Target, a DUF45 domain-containing protein from Thermodesulfobacteriota: MDTVNTIHIPGVGVACLHRSRRARRMSISVTASGEVRVTLPHGGTVSQAEAFLCERSAWVAAHRQKACLLRLHHKRLTGIHRPVSRKNAEILLRERLDHLARKYGFPCNKVSIRNQKSRWGSCSADNNISINQKLARLPDRLIDFVLLHELVHTRVKNHSKDFWLELGKYVCDDVETLRREFRQYRLDLL

Starting binder, a 64-residue minibinder: MFSESDYYVKVERKGDKIYLEFGSKEGSEIVIFEKNEEKEVEKKIEAYEKGDDEELEKLFEELL

In silico complex, binder last:
Amino acid sequence: MDTVNTIHIPGVGVACLHRSRRARRMSISVTASGEVRVTLPHGGTVSQAEAFLCERSAWVAAHRQKACLLRLHHKRLTGIHRPVSRKNAEILLRERLDHLARKYGFPCNKVSIRNQKSRWGSCSADNNISINQKLARLPDRLIDFVLLHELVHTRVKNHSKDFWLELGKYVCDDVETLRREFRQYRLDLL
Amino acid sequence: MFSESDYYVKVERKGDKIYLEFGSKEGSEIVIFEKNEEKEVEKKIEAYEKGDDEELEKLFEELL
Repeated sequence: MDTVNTIHIPGVGVACLHRSRRARRMSISVTASGEVRVTLPHGGTVSQAEAFLCERSAWVAAHRQKACLLRLHHKRLTGIHRPVSRKNAEILLRERLDHLARKYGFPCNKVSIRNQKSRWGSCSADNNISINQKLARLPDRLIDFVLLHELVHTRVKNHSKDFWLELGKYVCDDVETLRREFRQYRLDLL
Repeated sequence: MFSESDYYVKVERKGDKIYLEFGSKEGSEIVIFEKNEEKEVEKKIEAYEKGDDEELEKLFEELL
């Protein structure tokens, strides 16, 4: 039903044209990776999409540059930490998660190390924990922060005040400092 | 902190259109509304601003 095509607009460059049956309005987006998309609602035309992209060409160019600078900053940030092979990442993360779970008595069931595009980790209602292998590319304190975040979910299933108080018992720094530092690492750019 | 570069809402009114621009960690988007849709624009701005703290907590929900 929805369709996606690549189009080339003079003065703007390459964009994705997304014909959406759910969208009620036309929109332009620029992702953190620099992808430009125009979304057409039902009944929208390519001519309308081209006109909107041309009208907003300066906005598109500025946000492409913002995305590029973000990617360059992220490369500098992650270049301090050596890449880890997929196999070594799984060993490191599984061993460290198991260690923390035993040390603090968290009731962890199954553990899986995955390579998902949009998630660092998760904890199911049954205490099955999933961790993204790319977590191994972050500093040790942030690795522990994410692992402990998922382990605390075996006890507190939401992000209430109780969750943050519980997490604070185990992390090596104050939680807000860790949260702020963690936000600098973009999964979609690793 | 996280609000300066990534999370914002802007409104531009030009001619018979209203352009509502959003920013988030996933990127930026501009949506076109008609001039007679001012109330819908206001509702989306309010909802987006109320959701800002929820988006920060959802960063950690993504670890779920």

The binder's third strand lay along the target segment from M26 to A32, paired through backbone hydrogen bonds. Nearby, binder side chains met a target helix bearing F52, R56, W59 and H63, while the binder's second helix reached target F145, H149 and F182. All structures and binding outcomes described here were computed, and none was measured.

The first step changed E to D at position 12, I to E at 32, E to S at 37 and L to I at 56. After these mutations, the binder was predicted to bind more loosely. Its pose shifted. Binder D12 kept the salt bridge to target R56, but S37 gave up the one to target R25, and I56 lost a faint contact with target R179. Binder E32 preserved the strand pairing with target M26 while placing a carboxylate against that residue and F52. The lost ion pair and the charge on a nonpolar surface were both plausible costs. The starting design remained the parent sequence, the best so far and the basis for the next step.

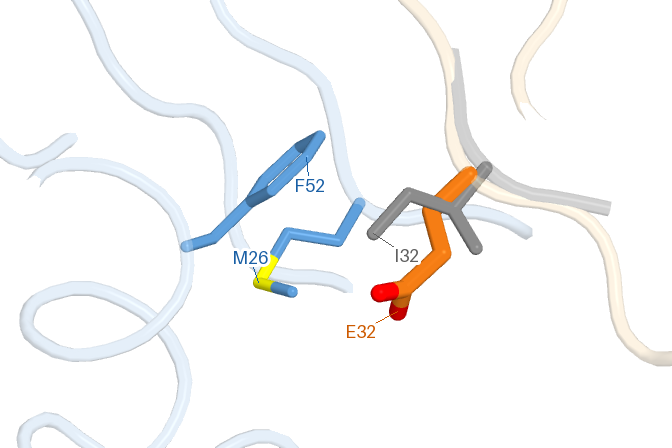
I to E at position 32 beside target M26 and F52, with the old side chain gray, the new one orange and target residues blue. Only one of the repeated predictions is pictured each time, with dashes for its possible hydrogen bonds; the description keeps to bonds found in a majority of the models.

Changing E to D at position 21, in the second strand, was predicted to be favorable. Both acids hydrogen-bonded to target W59 and packed against it, and binder I30 now also touched target I28. The shorter, less flexible aspartate may have held the same bond at a lower entropic cost. This variant became the parent sequence.

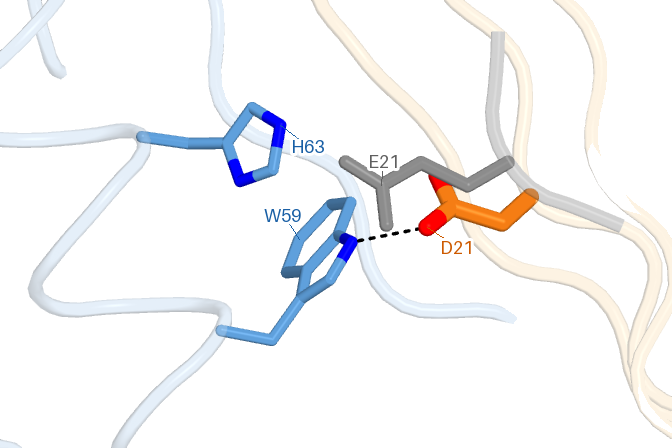
E to D at position 21, with target W59 and H63.

Four loop mutations followed: E to F at position 4, K to Q at 25, E to N at 26 and L to Q at 64. Their modelled effect was to improve binding. The binder settled into a different pose, with Q25 hydrogen-bonding to target W120 in place of a backbone bond to R186, and Q64 leaving target H149 for a backbone bond to R22. Binder N26 lost the pairing with target A32, and position 4 had no stable contact before or after. Elsewhere, binder Y19 bonded to target E55, and binder E62 engaged target A23 and R24. No single mutation could be credited, and all four were carried forward.

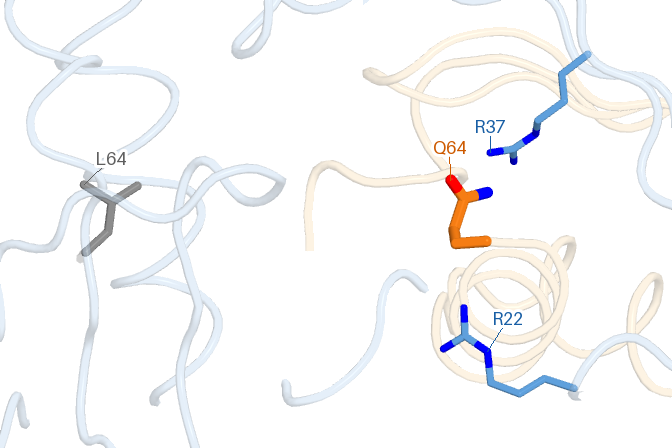
L to Q at position 64, with target R22 and R37 and the old binder laid onto the new pose.

The next step changed E to Q at position 12, E to M at 29, K to S at 50 and E to W at 62. Following these mutations, the binder was expected to bind far more weakly. In the second helix, binder E62 had formed salt bridges with target R24 and R25 and a hydrogen bond to the R24 backbone, whereas tryptophan merely rested on R25. Binder E40 lost its bridge to that arginine too. Binder Q12 reduced the ion pair with target R56 to a hydrogen bond, M29 still touched target S29, and S50 lost only glancing contacts. Stripping acidic partners from the arginine-rich loop was a likely cause, though it was not tested alone. The parent sequence stayed.

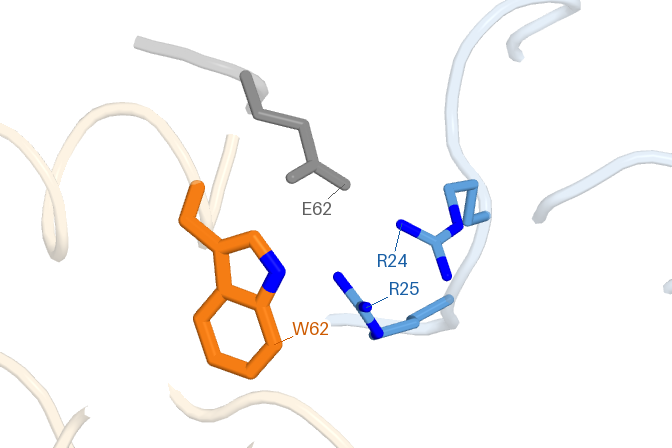
E to W at position 62, with target R24 and R25 and the old binder laid onto the new pose.

With E changed to Q at position 34, binding was presumably maintained. Neither side chain at this third-strand position had a lasting contact with the target, so the charge apparently mattered little. The mutation was not kept.

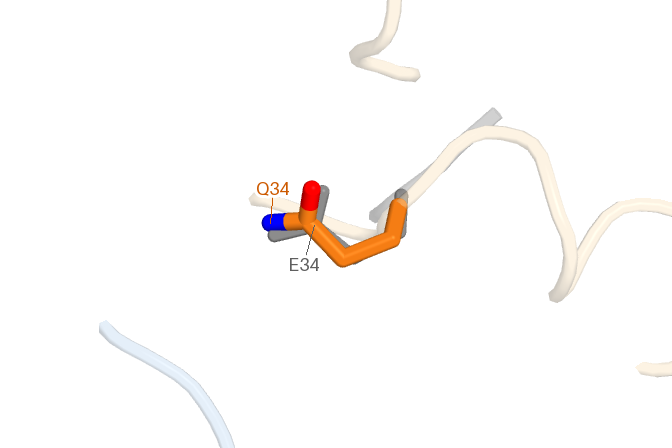
E to Q at position 34, with no target residue near enough to be drawn.

Relative to the parent sequence, N to V at position 26 made the predicted interaction neither stronger nor weaker. Asparagine had only brushed the target, while valine restored the backbone pairing with target A32 and packed against S118. These added contacts brought no evident benefit, and asparagine stayed.

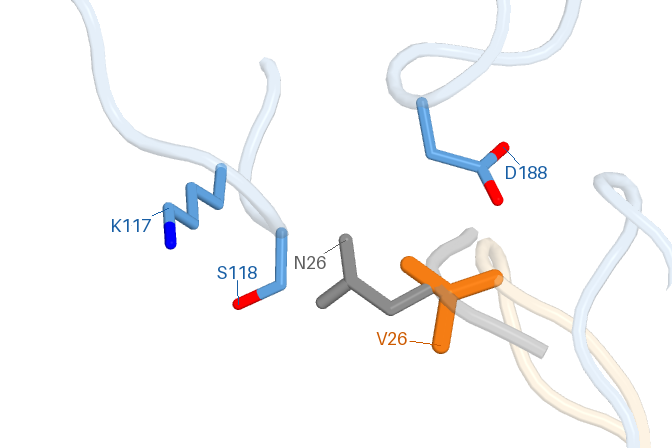
N to V at position 26, with target K117, S118 and D188.

After a change of E to L at position 12, the binder was predicted to bind as before. Leucine gave up the first strand's salt bridge to target R56 and left binder K14 near that like charge. The bridge thus seemed dispensable, perhaps because water competed for both partners. It also became a less likely explanation for the earlier decline involving Q12. The parent sequence was unchanged.

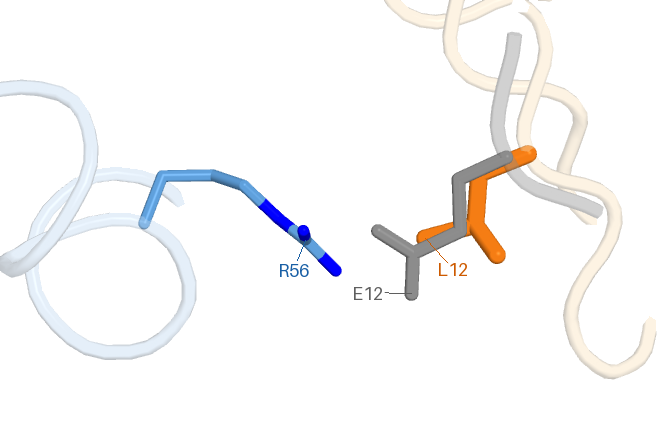
E to L at position 12, with target R56.

Changing K to R at position 14, on the same strand, had no appreciable computed effect. Lysine had paired with target E55, whereas arginine sat near the positive target R56. The contacts did not explain why this exchange was tolerated, and it was not adopted.

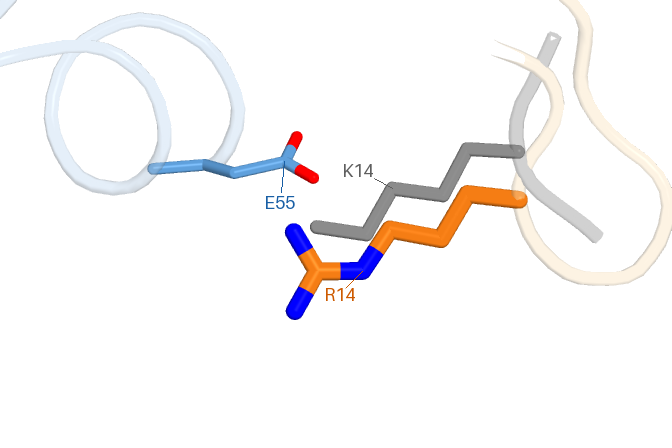
K to R at position 14, with target E55.

Next came E to R at position 29 with E to D at 40, which did essentially nothing to predicted binding. From the third strand, binder R29 added hydrogen bonds to target S27 and T39 while still packing on S29. The shorter D40, in the first helix, bridged to target R25 but no longer to R24. Binder F2 gained backbone pairing with target C123, while binder S28 lost its pairing with target V30. Gains and losses may have cancelled, and the parent sequence stood.

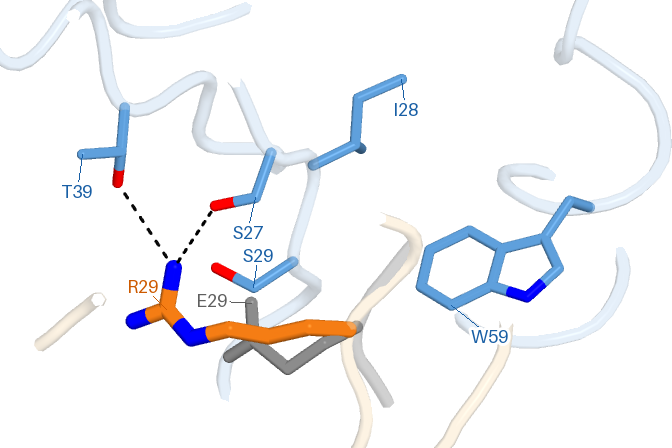
E to R at position 29, with target S27, I28, S29, T39 and W59.

Another step changed D to E at position 21, Q to Y at 25, E to R at 29 and Q to E at 64. Following these mutations, the modelled binder bound more weakly. Binder E21 bonded to target H63 as well as W59, but binder Y8 lost its own bond to H63. Binder Y25 traded the hydrogen bond with target W120 for packing on S118, R29 bonded to target S27, and the backbone bond at position 64 moved from target R22 to S20. Undoing the favorable aspartate at 21 probably contributed, although the others could not be excluded. None was retained.

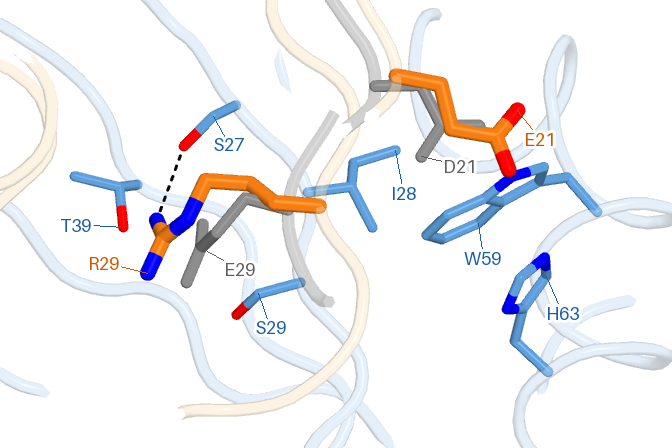
E to R at position 29 and D to E at 21, with target S27, S29, T39, W59 and H63.

With E changed to R at position 29 and K to V at 44, binding was presumably enhanced. Binder R29 packed on target S27 as well as S29, while position 44, in the first helix, stayed clear of the target. Several contacts disappeared, including the bridge from binder E40 to target R25, so the interface did not readily explain the gain. Since R29 had also appeared in an unchanged and a weaker variant, it could not take sole credit. Both mutations entered the parent sequence.

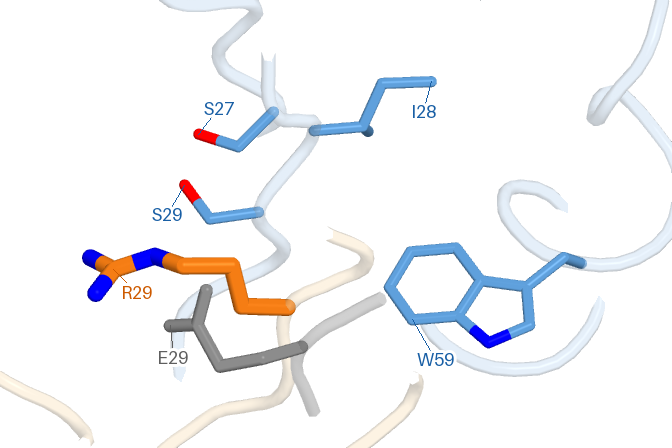
E to R at position 29, with target S27, I28, S29 and W59.

Relative to this parent sequence, F to I at position 2 left the computed interaction about as strong. Both side chains in the N-terminal loop packed on target H153, and isoleucine also reached H159. An aromatic ring was apparently unnecessary there, but phenylalanine stayed.

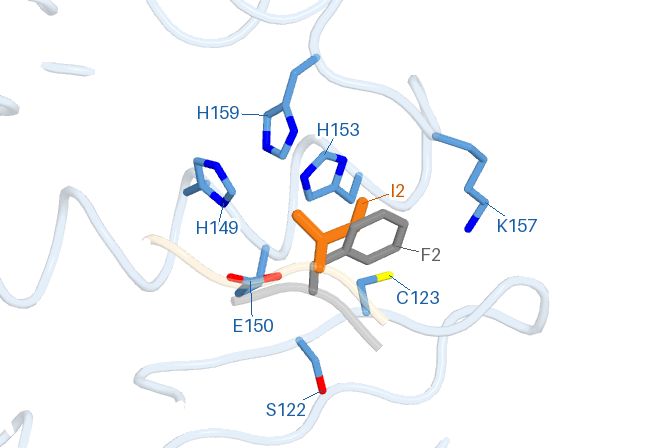
F to I at position 2, with target H149, E150, H153 and H159 among the residues drawn.

After a change of Q to S at position 64, the binder was expected to bind as before. The terminal glutamine, by then paired through its backbone with target R24, gave way to a serine that only grazed target A23, S27 and T39. That terminal contact seemed to contribute little, and the mutation was not kept.

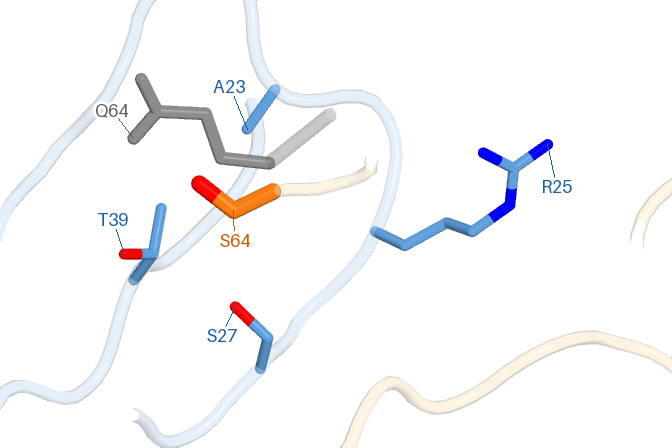
Q to S at position 64, with target A23, R25, S27 and T39.

Changing M to Q at position 1, F to M at 2, R to A at 29 and K to E at 50 had no clear predicted effect. Binder Q1 still lay against target R119, while M2 left target H153 to pack on F145, V146 and H149 and pair with the G121 backbone. Binder A29 touched target S29 but not S27, and E50 lost faint contacts near target H159. Either the arginine at 29 was dispensable or the new contacts made up for it. The parent sequence was retained.

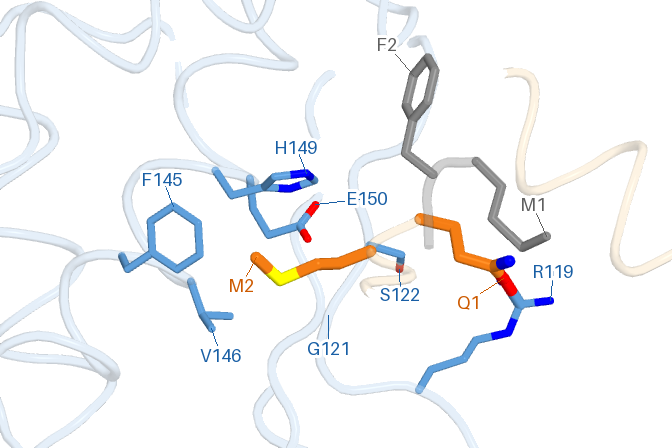
F to M at position 2 and M to Q at 1, with target R119, G121, F145, V146 and H149 and the old binder laid onto the new pose.

A further step changed Q to F at position 25, F to Y at 33, E to Y at 40 and D to N at 53. These mutations were predicted to reduce binding greatly. Binder F25 kept the backbone bond to target R186 that Q25 had regained, and added packing on R183. Binder Y33 still lay against target R25, Y40 was as marginal there as the glutamate had been, and N53 lost a slight touch on target H159. Such small differences did not explain the drop, though losing two acids may have weakened attraction to the basic target surface. The variant was discarded.

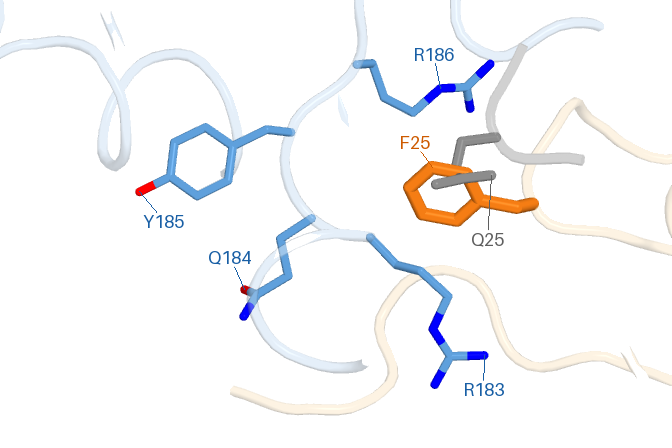
Q to F at position 25, with target R183, Q184, Y185 and R186.

The best design carried F4, D21, Q25, N26, R29, V44 and Q64, and was predicted to bind far better than the start, with a confidently modelled interface. Its sequence was: MFSFSDYYVKVERKGDKIYLDFGSQNGSRIVIFEKNEEKEVEKVIEAYEKGDDEELEKLFEELQ

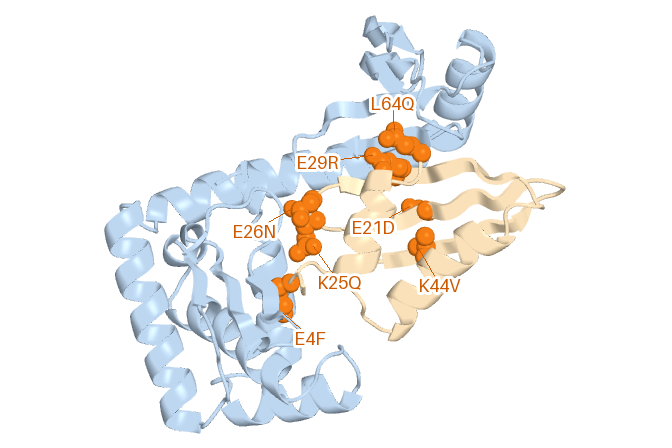
The whole final complex, with the target pale blue, the binder pale orange and side chains that differ from the start as orange spheres.

The predictions favored a binder whose S28, I30 and I32 paired with the backbone of target V30, I28 and M26, with nonpolar side chains at 30 and 32 covering target F52. Beside this strand, the clearest single preference was aspartate over glutamate at binder position 21, against target W59. In the best model, binder F4 had come to occupy the patch of target F145, V146, H149 and F182, which suited a large hydrophobic residue, and binder D6 and E37 supplied acids for target R179, R183 and R25.

Binder positions 2, 12, 14, 26, 34 and 64 tolerated the single substitutions tried, and extra contacts alone did not ensure a predicted gain. The changes to avoid, each seen only in combination with others, were a charge at binder position 32, an aromatic residue at 25, and the removal of acids such as binder E37 and E62 near target R24 and R25.